# Side-chain substitutions in a nanobody against a MaoC-like protein

The target was a MaoC-like domain-containing protein from Pseudomonadota.

Target sequence: MSYAAGEALPPFVIESVSPDAMKQWAVFLADPNPIHLNVEVVKAKGLGDRVINQGPINVAYMMNMLMAAFPDGRIERMESRFLDNVYGGEKAVVSGTVTAVDGDRIDCAVQLDVDGRGTVNSATATIELTR

Starting nanobody, numbered sequentially along its chain: EVQLQESGGGLVQAGGSLRLSCAASGSISNAVILGWYRQAPGKQREVVAVILTQSGTRYVDSVKGRFTISRDNAKNTVYLQMNSLKPEDTAVYYCNVIRFSTSFISEWGKGTLVTVSS

All structures and outcomes were computer predictions, and nothing was measured in a laboratory.

## 1. Positions 32, 101, 104 and 105

The first variant changed the nanobody from V to I at position 32, S to G at 101, F to P at 104 and I to E at 105. Predicted binding was stronger, and this became the working design.

In CDR1, the longer I32 kept valine's contact with target A60 and reached M63 in place of W25. In CDR3, P104 still lay against target Q24, W25 and F28 but gave up A21 and I57. G101 retained a backbone hydrogen bond to target N64, while position 105 had no stable partner before or after. The nanobody also shifted: its N30 took over from S29 in bonding to the backbone of target I75, and bonded to that of G73 too. No single substitution could be credited.

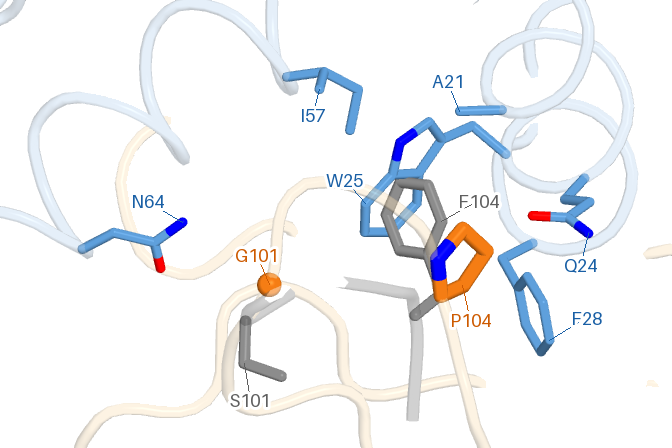
F to P at 104 and S to G at 101 near target W25, F28 and N64, with old side chains gray, new ones orange and target residues blue. The close-ups each come from a single predicted structure, whose polar contacts are dashed; only those that persist from model to model count as bonds in the text.

## 2. Positions 54, 102 and 104

With Q to M at position 54, T to S at 102 and P to A at 104, computed binding fell sharply, and no reliable complex emerged. In the working design, Q54 had rested on target V59, M63 and M78, T102 on target F12 and Y61, and P104 on target Q24, W25 and F28. Serine and alanine both offered less nonpolar surface to those aromatic rings, a possible cause of the loss.

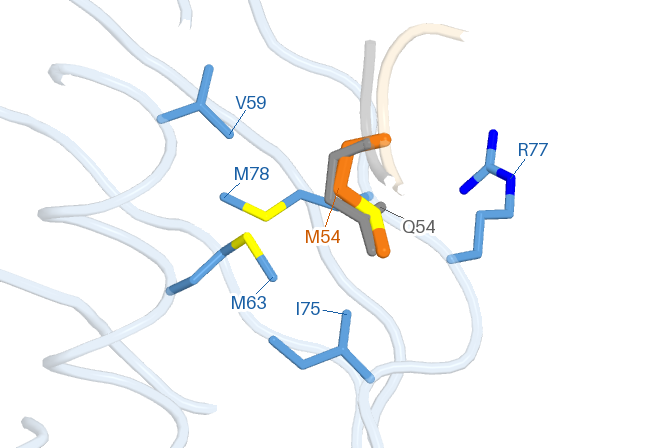
Q to M at 54, with target V59, M63 and M78.

## 3. Positions 99, 100, 104 and 106

This variant combined R to K at position 99, F to L at 100, P to D at 104 and S to F at 106, and it ranked far worse. Its placement on the target was uncertain. Of the replaced residues, only P104 had made substantial contact. A carboxylate beside target W25 and F28 would be costly to strip of water, making aspartate a plausible but unproven cause.

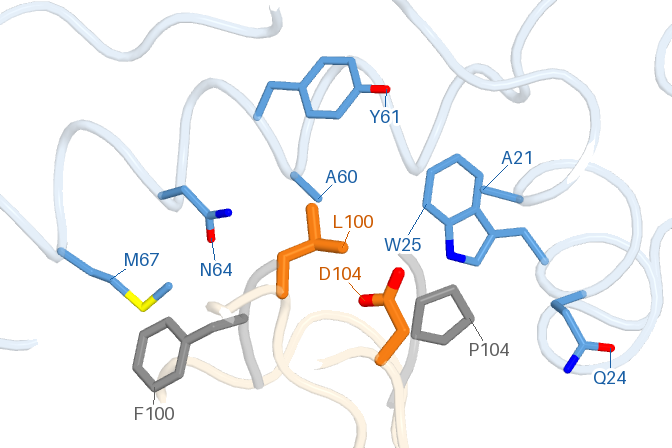
F to L at 100 and P to D at 104, with target Q24, W25, Y61 and N64.

## 4. Positions 29, 31, 58 and 100

Substituting S to K at position 29, A to N at 31, R to H at 58 and F to S at 100 made predicted binding much weaker. K29 stayed against target R74, pairing two positive charges that may have repelled each other. H58 lost arginine's contact with target A30, and nanobody N96 came away from target F28. Positions 31 and 100 only grazed the target in either form.

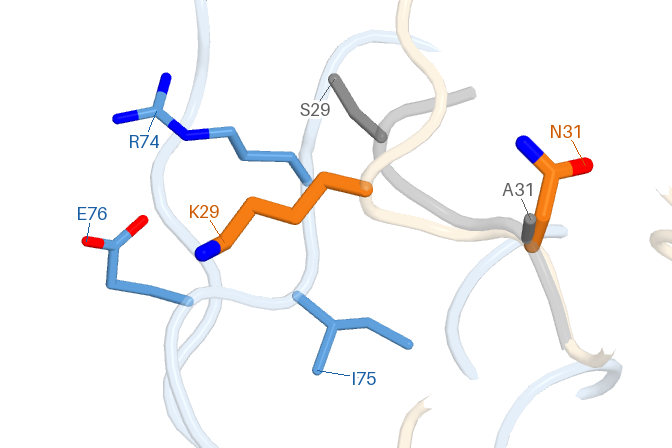
S to K at 29 and A to N at 31, with target R74, I75 and E76.

## 5. Positions 55, 98 and 102

The variant with S to T at position 55, I to G at 98 and T to S at 102 ranked far worse. No dependable arrangement was predicted. Nanobody S55 had been marginal, but I98 had packed against target W25 and F28, and glycine left no side chain to cover those rings. Serine at 102, as in variant 2, also removed a methyl group from the residue facing target F12 and Y61. Either loss could have mattered.

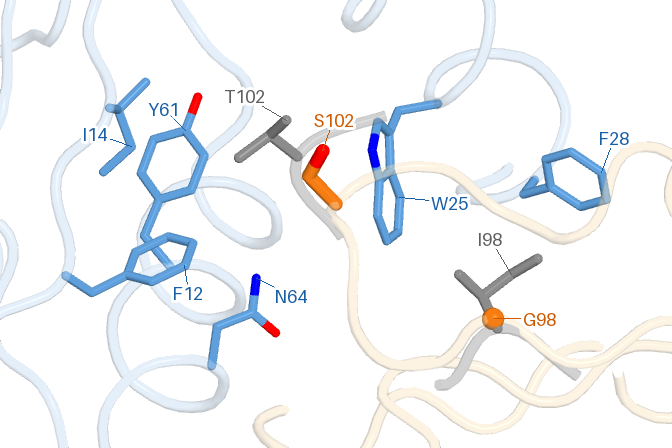
T to S at 102 and I to G at 98, with target F12, W25, F28 and Y61.

## 6. Position 33

A single substitution, I to L at position 33, raised computed binding and was carried forward. Isoleucine had touched target W25 and L29, and leucine kept both while adding F28. The two side chains have the same atoms, but leucine branches one carbon farther from the backbone. The gain therefore probably came from a better fit to this hydrophobic helix face.

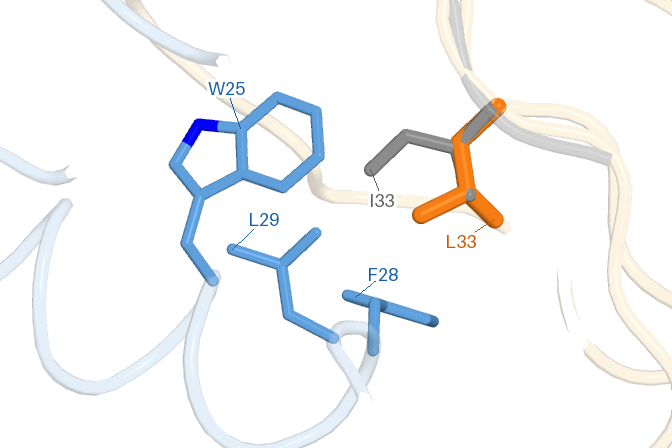
I to L at 33, with target W25, F28 and L29.

## 7. Positions 29, 55, 96 and 101

After S to I at position 29, S to R at 55, N to S at 96 and G to R at 101, predicted binding was much weaker. I29 remained on target R74, R55 settled against target G55 and P56, and nanobody S106 gained contact with target F28. However, S96 had little of asparagine's contact with that ring, and R101 kept the backbone hydrogen bond to target N64 but lost one that glycine now made to W25. The loop may have needed glycine's conformational freedom, though these mixed changes did not clearly explain so large a drop.

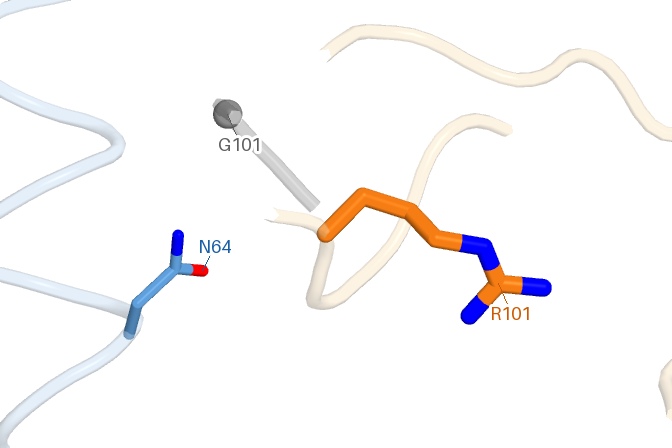
G to R at 101 beside target N64, with the earlier nanobody laid onto the new pose.

## 8. Position 54

Changing Q to L at position 54 lowered computed binding. Leucine kept target V59 and M78 but exchanged M63 for S80. Elsewhere, nanobody T102 lost target F12 and Y61, while nanobody F100 gained target M67. Nonpolar surroundings were thus no guarantee that a more hydrophobic residue would help, perhaps because the branched leucine fitted less well than the slender glutamine.

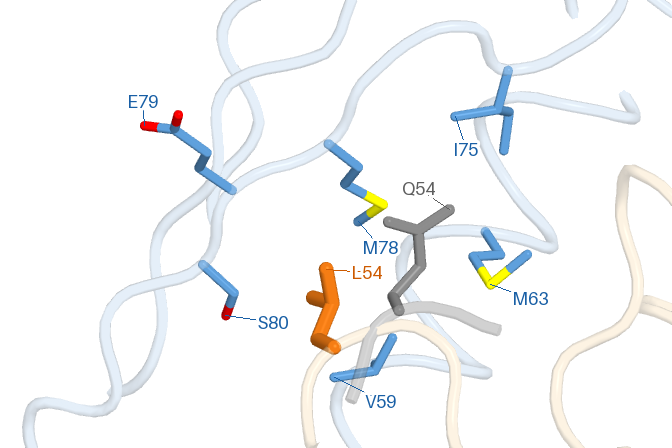
Q to L at 54, with target V59, M63, M78 and S80.

## 9. Positions 29, 52, 98 and 102

Together, S to W at position 29, L to K at 52, I to F at 98 and T to Y at 102 ranked far worse than the working design. The nanobody could not be placed with confidence. Lysine brought a charge where L52 had met the nonpolar target residues L29 and P56. The three aromatic replacements may also have crowded existing contacts with target R74, W25, F28, F12 and Y61.

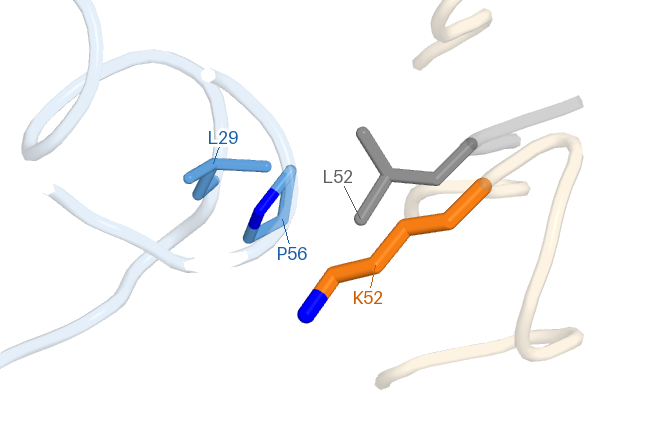
L to K at 52, with target L29 and P56.

## 10. Positions 29, 33, 54 and 104

This variant carried S to T at position 29, L to F at 33, Q to G at 54 and P to K at 104, and computed binding went down steeply. With no trustworthy structure, only the old contacts offered clues. Phenylalanine may have overfilled leucine's place on target W25, F28 and L29, while lysine put a charge near the same patch. Glycine removed the side chain that had reached target V59, M63 and M78.

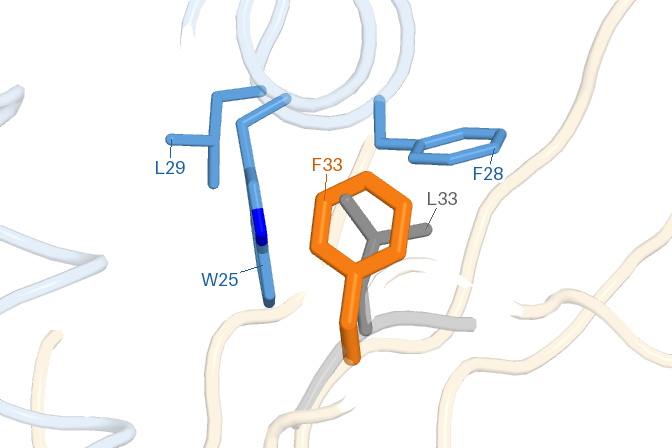
L to F at 33, with target W25, F28 and L29.

## 11. Position 54

With Q to N at position 54 alone, predicted binding was weaker. Asparagine left target V59, M63 and M78 to lie against E79, forming hydrogen bonds to that residue's backbone and to target S80. The amide was preserved on a side chain one methylene shorter, and its new polar contacts apparently did not repay the lost packing.

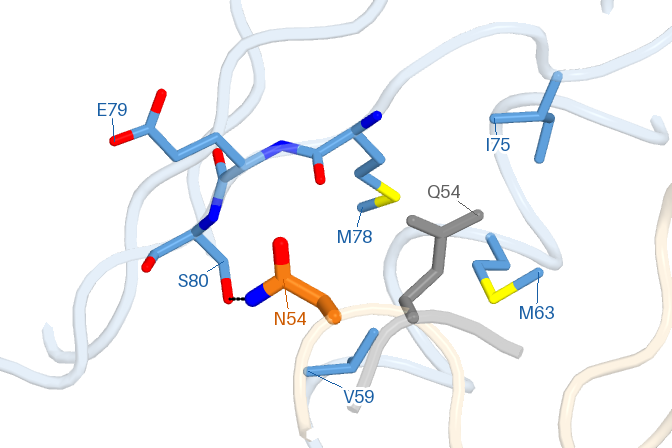
Q to N at 54, with target V59, M63, M78, E79 and S80.

## 12. Position 100

The substitution F to Y at position 100 left computed binding essentially unchanged and was not adopted. Both residues only brushed target W25 and N64, so the added hydroxyl seemed to have little to gain or disturb.

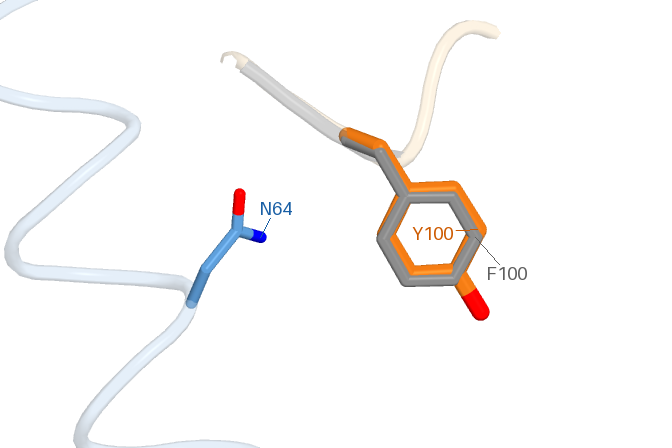
F to Y at 100, with target N64.

## 13. Positions 53, 56 and 100

Combining T to L at position 53, G to L at 56 and F to Y at 100 strengthened predicted binding, and all three entered the working design. T53 had lacked a stable contact, whereas L53 reached target P56, V59 and A60, a nonpolar helix surface suited to leucine. Position 56 of the nanobody had no steady partner in either form, and Y100, neutral on its own, remained peripheral. L53 was thus the likeliest contributor, although it was not tested alone.

Nanobody Q54 meanwhile traded target V59 and M78 for a hydrogen bond to the backbone of I75. Nanobody N30 and P104 added packing against target I75 and A21, respectively.

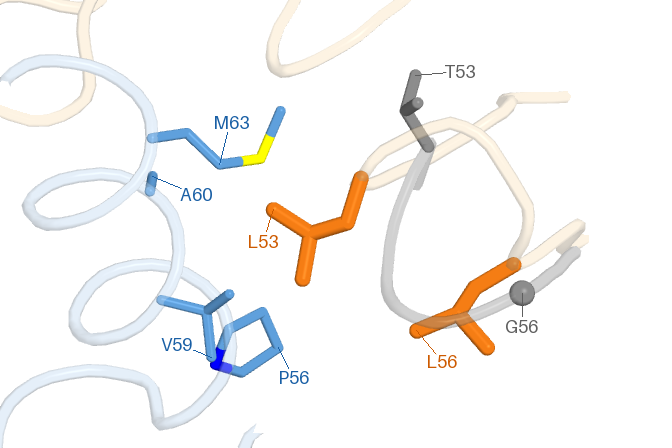
T to L at 53 and G to L at 56, with target P56, V59, A60 and M63.

## 14. Positions 32, 53 and 101

The variant with I to V at position 32, L to T at 53 and G to R at 101 ranked far worse. The shorter V32 lost target M63, and T53 lost target A60. R101 merely grazed target N64, without glycine's backbone hydrogen bonds to it and to W25. The nanobody shifted, and its S29 and N73 replaced N30 in bonding to the target strand, as in the starting design. Both reduced packing and the loss of glycine could have contributed.

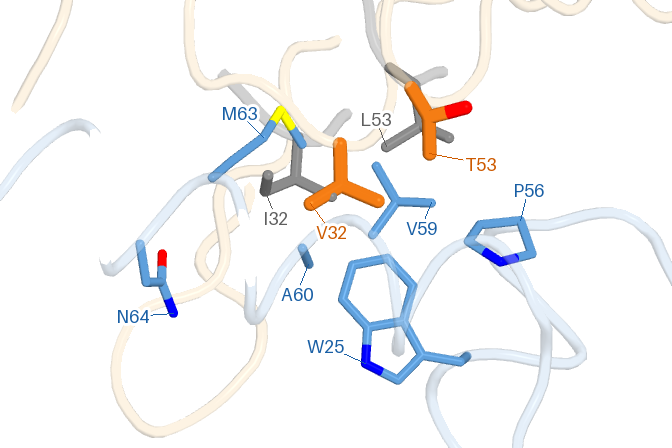
I to V at 32 and L to T at 53, with target W25, P56, V59, A60 and M63.

## 15. Positions 32, 99, 100 and 105

Following I to L at position 32, R to G at 99, Y to L at 100 and E to P at 105, predicted binding was much weaker, and no reliable complex was obtained. I32 had fitted against target W25, A60 and M63, where different branching may have been unwelcome. Glycine and proline could also have reshaped CDR3, in which the backbone of R99 had bonded to target N64.

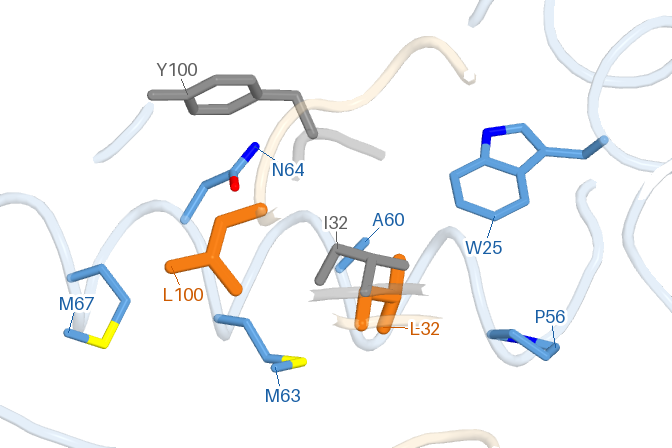
I to L at 32 and Y to L at 100, with target W25, A60, M63 and N64.

## The resulting design

Variant 13 was the best overall and ranked far better than the starting nanobody, with a confidently predicted interface. It accumulated the substitutions of variants 1, 6 and 13.

Final sequence: EVQLQESGGGLVQAGGSLRLSCAASGSISNAILLGWYRQAPGKQREVVAVILLQSLTRYVDSVKGRFTISRDNAKNTVYLQMNSLKPEDTAVYYCNVIRYGTSPESEWGKGTLVTVSS

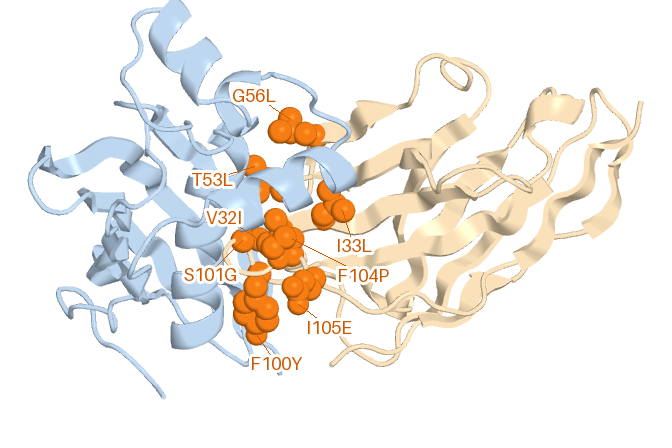
The whole final complex, with the target pale blue, the nanobody pale orange and side chains that differ from the start as orange spheres.

## What the predictions favored

The predictions favored closely fitted nonpolar side chains on two target helices. Nanobody L33, I98 and P104, supported by framework residues Y37, V47 and W108, covered the patch formed by target W25, F28 and L29. Nanobody I32, L52 and L53 covered target P56, V59, A60 and M63, while the small, branched T102 met target F12, I14 and Y61.

Polar recognition relied on backbone groups. Nanobody N30 and Q54 bonded to the target backbone around G73 and I75, and the backbones of nanobody R99 and G101 bonded to target N64. Single substitutions gave the firmest preferences: leucine over isoleucine at 33, glutamine over leucine or asparagine at 54, and either phenylalanine or tyrosine at 100.

Evidence on what else to avoid came from combined substitutions and was less certain. The predictions disfavored variants with a charge at 52 or 104, arginine at 101, phenylalanine at 33, or side chains larger or smaller than isoleucine at 98 and threonine at 102.